# Designing a minibinder against a bacterial outer membrane protein

The target is an outer membrane protein with a beta-barrel domain from Sediminibacterium goheungense.

Target sequence: MVMKKAFMRWLLTACFILFCSSDLFSQLELSHMLPRRGNKYGLGYGAILKFAFPSGEADFITMETGVKLFFEKESTSYGVGYIPVKVGYKYTFNREGTGIYAEPQLGFNVYGAESYYDNAEGNVDIKFNGVVGGAAFGFLFQPDRAGRQIDLATYIESFSSKKASGVSIGLRFTYNFTVGGSRY

Starting binder: SVLDVIIGAKSQLLTALIIQAVVQFVIPEKKKELKKTKDKDDKEEIEEEIDLLENLNYFLYLVTLAIPIKGARAIPAEEEAEEEEEPPPPPQ

The two are predicted to dock like this:
């Protein structure tokens, strides 16, 4: 147990060194859960930290994690939230690393929680994990001379586990300051 | 332009801190769940979930240390770029 934790921490430190060469992005998400029978959730919000690694001239491998939370339409006391860890592949169609792009993503939820009211049981709280995936289509604006970059996208995302599932569609607003990357 | 670097670094730091705060809130909650759980297979699953959350927390801690460093490096590089209107001559 102790040796596993020390090894994992050393490995994470090594992975961190690799991430020092990546572009780091702040991503805000505004979304809506798609309606299903028995699903009352509406507006969702997300705060995401995203890393992009150049894999070619127009392509990036992305990794992201963050928090996402969706509230019930009629009560903000009930909702669903999860902490995703996703990898993705961002491809710019003009092959210049800007402009129109697509980004399929796949990952898992490290943690998820759902809270709702049931007439028979009262307040119900469910903990879950599981698979998360989706795709985004957007526009990556040209960076300015300081390397600041704005990215606006629409996306669809699905999470699924034994206890909870859902599909959402939304908007991503991504902002970053690029340092020491290919742009300098 | 120094202001732009500071604004960018602050947004990254805020986002990372929000995520880290949620993770740090969730970890004690999962540990309480572990103590209440009796089934051996369920306990092992919860322990793995706690390990993942703790590793994510460690990674986020490292990221929050790196953000000011990346910002500090950007300030000198941005100032050099602003002063240059044409490429410098090649080194000899």

All structures and outcomes here are computed predictions, and none has been checked by experiment.

## E29D+G71E

Will E29D+G71E let the binder engage the target more strongly?

Result: Yes, more strongly, by prediction. This design becomes the incumbent.

In binder helix 1, E29 has no stable contact, whereas the shorter D29 forms a salt bridge with target K127. Position 71, in helix 2, stays unengaged. Binder N55 also gains a hydrogen bond to target R9. The salt bridge is a plausible cause, but neither mutation is tried alone.

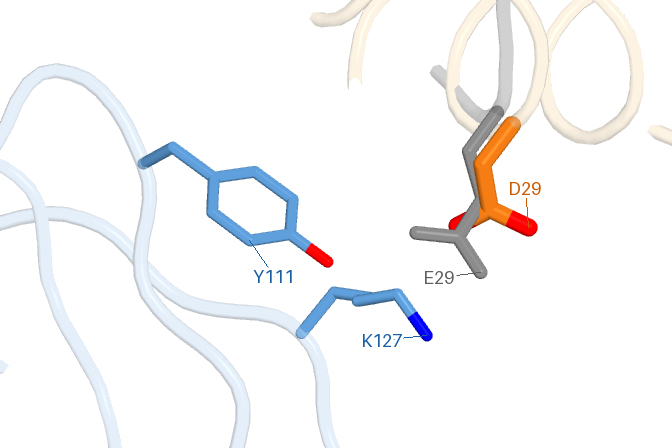
E29D near target Y111 and K127, with the old side chain gray, the new one orange and target residues blue. Each close-up shows one of several predicted models, with close polar atoms joined by dashes; only those that persist from model to model count as bonds in the text.

## V23I+F59E

Does V23I+F59E hurt or help binding?

Result: It is predicted to hurt, and the incumbent stays.

Binder position 23 only grazes target I83 either way. In helix 2, F59 rests against target F51, while E59 touches target L12 instead. Binder D51 gains a salt bridge to target R9, but several packing contacts disappear. Trading an aromatic ring for a charge in hydrophobic surroundings is the likelier culprit.

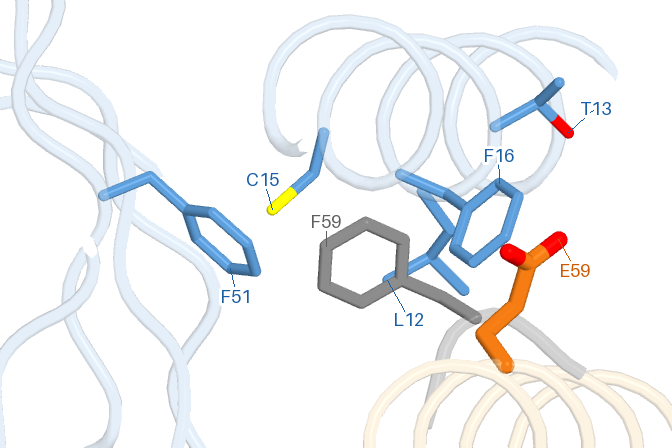
F59E with target L12, T13, C15, F16 and F51.

## I19V

With I19V, is binding increased, decreased or unchanged?

Result: Decreased, according to the prediction, so I19 stays.

From helix 1, binder I19 spans target strand residues I48, L49, G66 and V67. Valine, a carbon smaller, keeps G66 and V67 but loses I48 and L49. This patch appears to need isoleucine's reach.

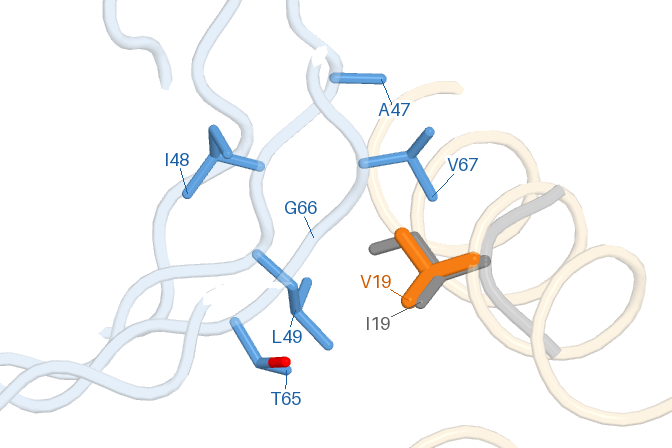
I19V with target A47, I48, L49, T65, G66 and V67.

## A16Y

Does binding get worse or better with A16Y?

Result: Much worse, most likely. The incumbent stands.

Binder A16, in helix 1, just brushes target L49. With tyrosine, the binder cannot be placed reliably on the target. Perhaps there is room here for a methyl group but not a ring.

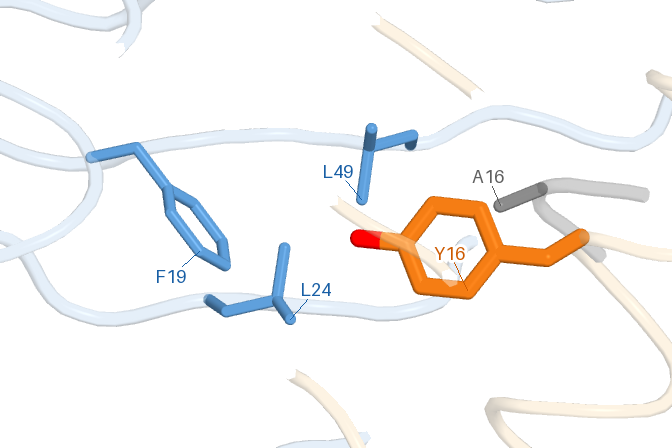
A16Y with target F19, L24 and L49.

## N55P+K70M

If we introduce N55P+K70M, should we expect the binder to improve?

Result: No, expect a large decline. Neither mutation is kept.

In helix 2, binder N55 hydrogen-bonds to target R9 and touches L12, while binder K70 hydrogen-bonds to the backbone of target S22. The variant has no dependable bound arrangement. Proline can disrupt a helix and methionine lacks lysine's hydrogen-bond donor, so either could be responsible.

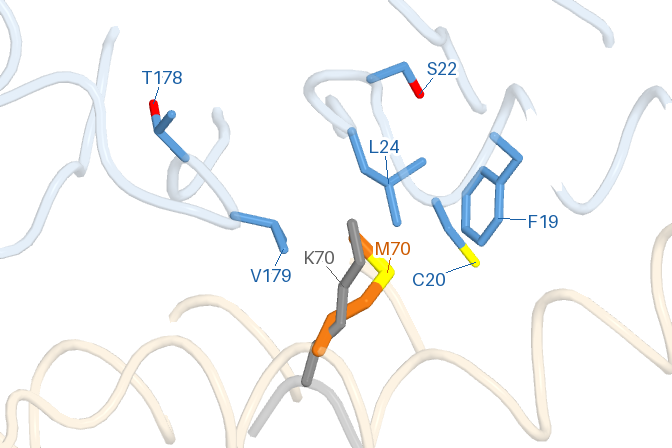
K70M with target F19, C20, S22, L24, T178 and V179.

## I19Q

Will I19Q give a stronger hold on the target?

Result: No, a far weaker one is predicted. I19 remains.

Where binder I19 covers the patch around target L49 and V67, glutamine leaves the binder's placement uncertain. Burying a polar amide there is probably costly. Together with valine, this suggests a need for both size and hydrophobicity.

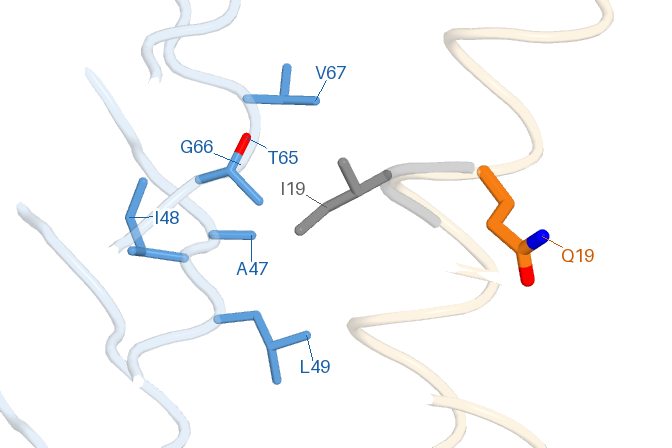
I19Q with target A47, I48, L49, T65, G66 and V67.

## I19V+L62H

Does I19V+L62H help or hurt?

Result: It hurts badly in the model and is dropped.

Binder L62, in helix 2, lies against target F16. No convincing complex emerges once both it and I19 change. Since I19V alone does less damage, the more polar histidine probably adds a penalty of its own.

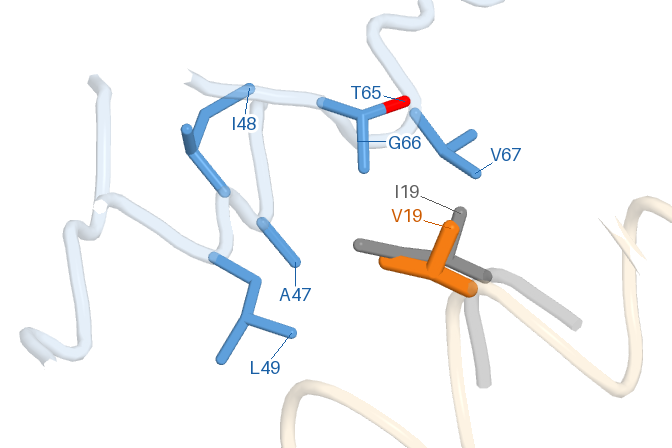
I19V with target A47, I48, L49, T65, G66 and V67.

## D4Y+A81D

Does D4Y+A81D increase binding, decrease it or leave it unchanged?

Result: Predicted binding is essentially unchanged, so the incumbent stays.

Early in helix 1, binder D4 forms a salt bridge with target loop residue R148. Y4 keeps the packing and substitutes a hydrogen bond, which may compensate. Binder position 81, in helix 2, has no lasting contact as alanine or aspartate.

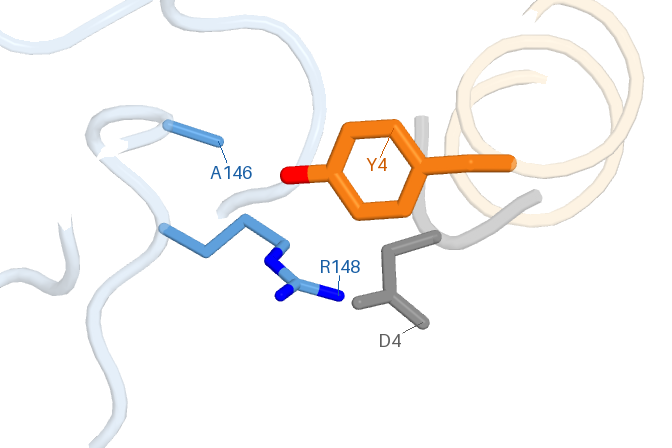
D4Y with target A146 and R148.

## L52Y+L62Y

Is binding better or worse with L52Y+L62Y?

Result: Most likely far worse. Both leucines stay.

In helix 2, binder L52 lightly touches target F108 and V110, and binder L62 meets target F16. With the tyrosines, no reliable binding mode is found. Their bulk or their hydroxyls may suit these nonpolar surfaces poorly, though we cannot tell which position matters.

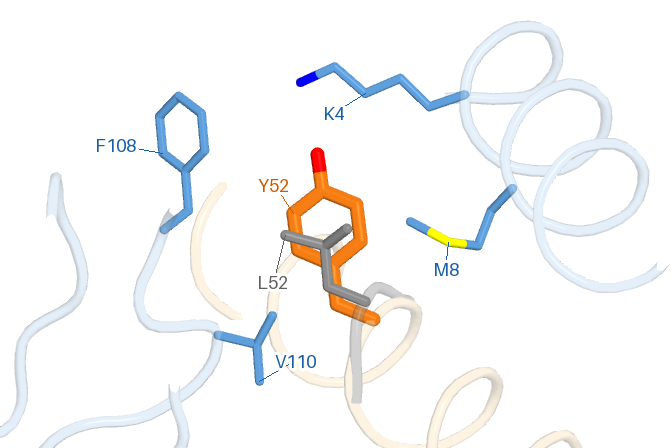
L52Y with target K4, M8, F108 and V110.

## L53K

Should we expect an improvement from L53K?

Result: No, expect a steep decline. The incumbent holds.

Binder L53, in helix 2, leans on target strand residue V110. With lysine, the complex becomes too uncertain to read. A charge is presumably unwelcome against this greasy surface.

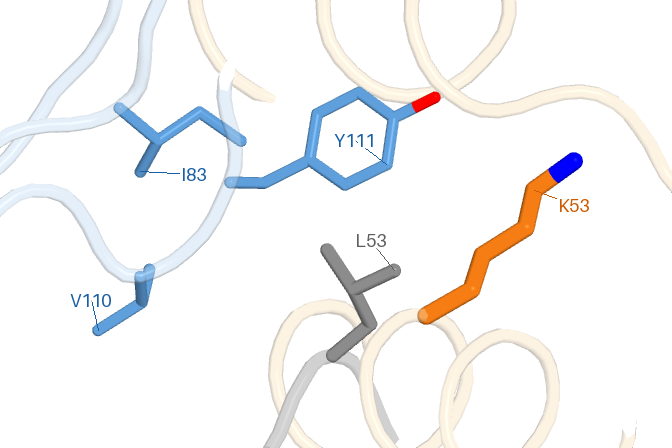
L53K with target I83, V110 and Y111.

## E47K+N55L

Will E47K+N55L strengthen the interaction?

Result: No, it is predicted to weaken, and the pair is discarded.

In helix 2, binder position 47 makes no regular contact with either charge. L55 keeps asparagine's contact with target L12 and adds M8, but loses the hydrogen bond to R9. Proline cannot make that side-chain bond either, so it may matter, although both replacements come with another mutation.

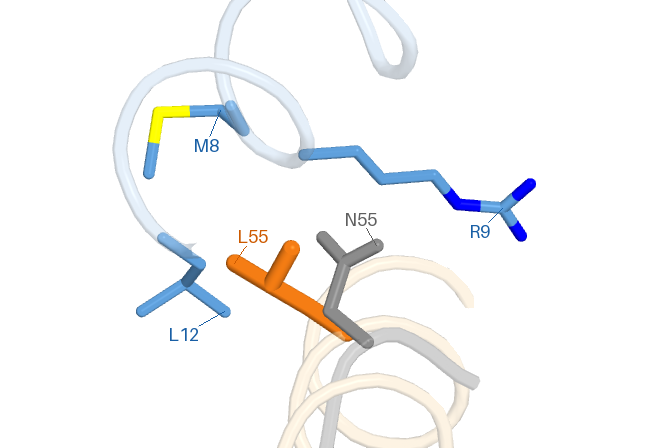
N55L with target M8, R9 and L12.

## L60I+L62M

Does L60I+L62M hurt or help?

Result: The prediction is that it hurts. The incumbent is retained.

In helix 2, binder L60 skims target L49, and I60 also skims T65. Binder M62 meets target F16 just as leucine does. These similar contacts do not explain the decline.

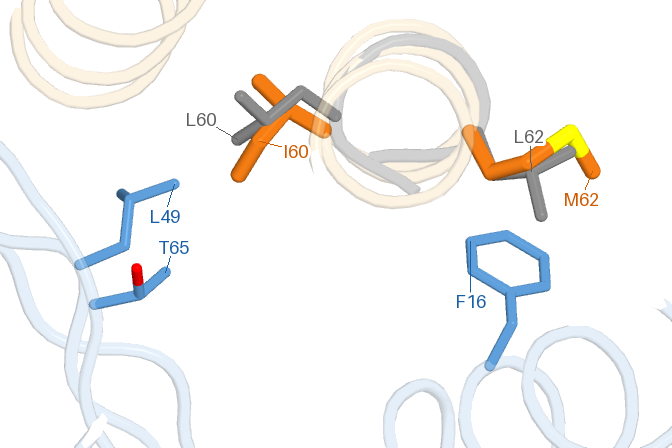
L62M and L60I with target F16, L49 and T65.

## E33R

Is binding increased, decreased or unchanged by E33R?

Result: Sharply decreased, as modelled. E33 stays.

Binder E33, in helix 1, makes only glancing contact with target K127, yet arginine leaves no trustworthy placement. Repulsion from that lysine is a possible reason.

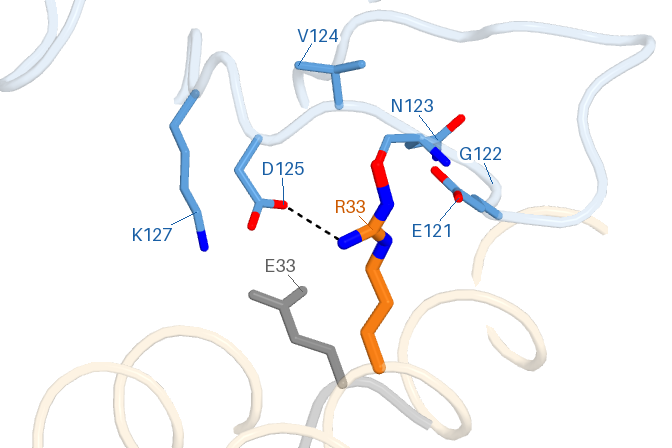
E33R with target E121, G122, N123, V124, D125 and K127.

## V22A

Does V22A make binding worse or better?

Result: Better, most likely. This is the new incumbent.

In helix 1, binder A22 touches target V67, as valine does. Binder L53 gains contact with target Y111, while binder I19 loses target V67. Alanine favors helices and may let this one settle more comfortably, though the contacts alone do not show why.

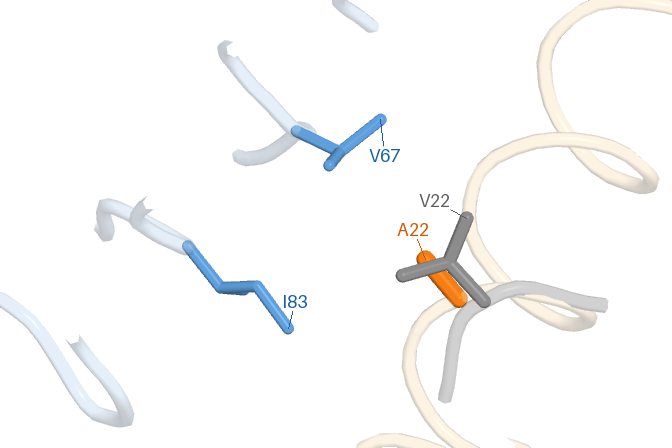
V22A with target V67 and I83.

## V26A+A81L

If we add V26A+A81L, should the binder improve?

Result: Yes, improvement is expected, and both mutations join the incumbent.

Binder A26, in helix 1, keeps valine's contact with target Y111. At the previously unengaged position 81, leucine reaches target loop residue A146. Binder A22 now meets target I83, and binder D29 nestles against target Y111 and K127. Binder S11 and T15 lose hydrogen bonds to target S26, and binder L53 leaves target Y111. A reseated helix, the new loop contact or both could explain the gain.

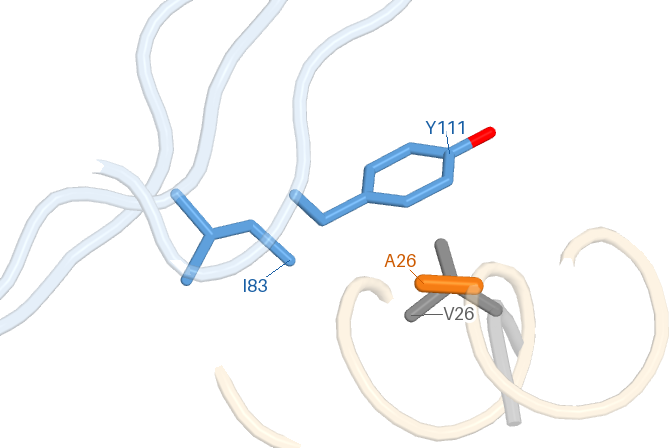
V26A with target I83 and Y111.

## E49Q+A77E

Will E49Q+A77E make the binder hold more tightly?

Result: No, less tightly, by prediction. The incumbent stays.

In helix 2, binder Q49 keeps glutamate's contact with target N129 and adds a hydrogen bond. E77 loses alanine's faint contact with target G180, and binder E85 loses its salt bridge to target R145. Those losses may outweigh the new bond.

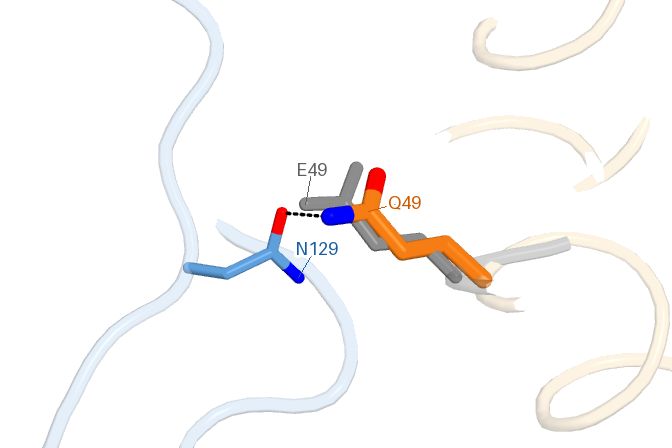
E49Q with target N129.

## The final design

The best design carries V22A+V26A+E29D+G71E+A81L. It is predicted to bind far better than the start, with a confidently modelled interface.

Final binder: SVLDVIIGAKSQLLTALIIQAAVQFAIPDKKKELKKTKDKDDKEEIEEEIDLLENLNYFLYLVTLAIPIKEARAIPAEEELEEEEEPPPPPQ

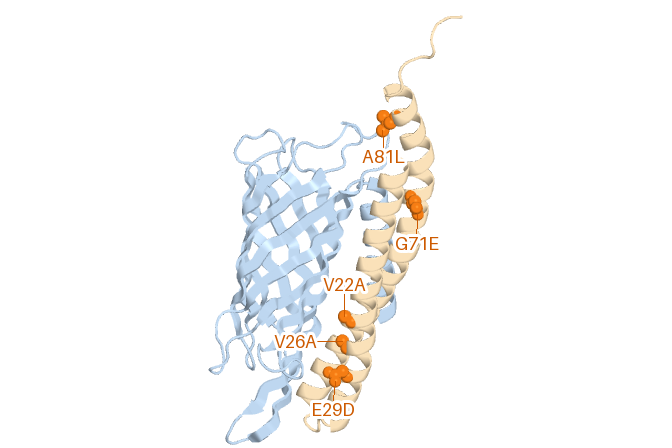
The final complex, with the target pale blue, the binder pale orange and side chains changed from the start as orange spheres.

## What this target wants

The predictions favor hydrophobic side chains of the right size along the target's strands. Binder I19 covers the patch around target L49 and G66, binder L52 and L53 meet target V110, and binder F59 meets target F51. Alanine suits binder positions 16 and 22, and apparently 26. Leucine looks safest at 62, although it is never changed alone.

Around this core, the models favor acidic groups near the target's positive charges: binder D29 at target K127, and binder E78, E84 and E85 at target R148 and R145. Binder Q12 and K70 supply hydrogen bonds to the target backbone, and binder L81 adds loop packing.

The predictions argue against shrinking binder I19, putting polar or charged groups on the hydrophobic face, placing a bulky ring at 16 and reversing the charge at 33. Proline within helix 2 is also suspect.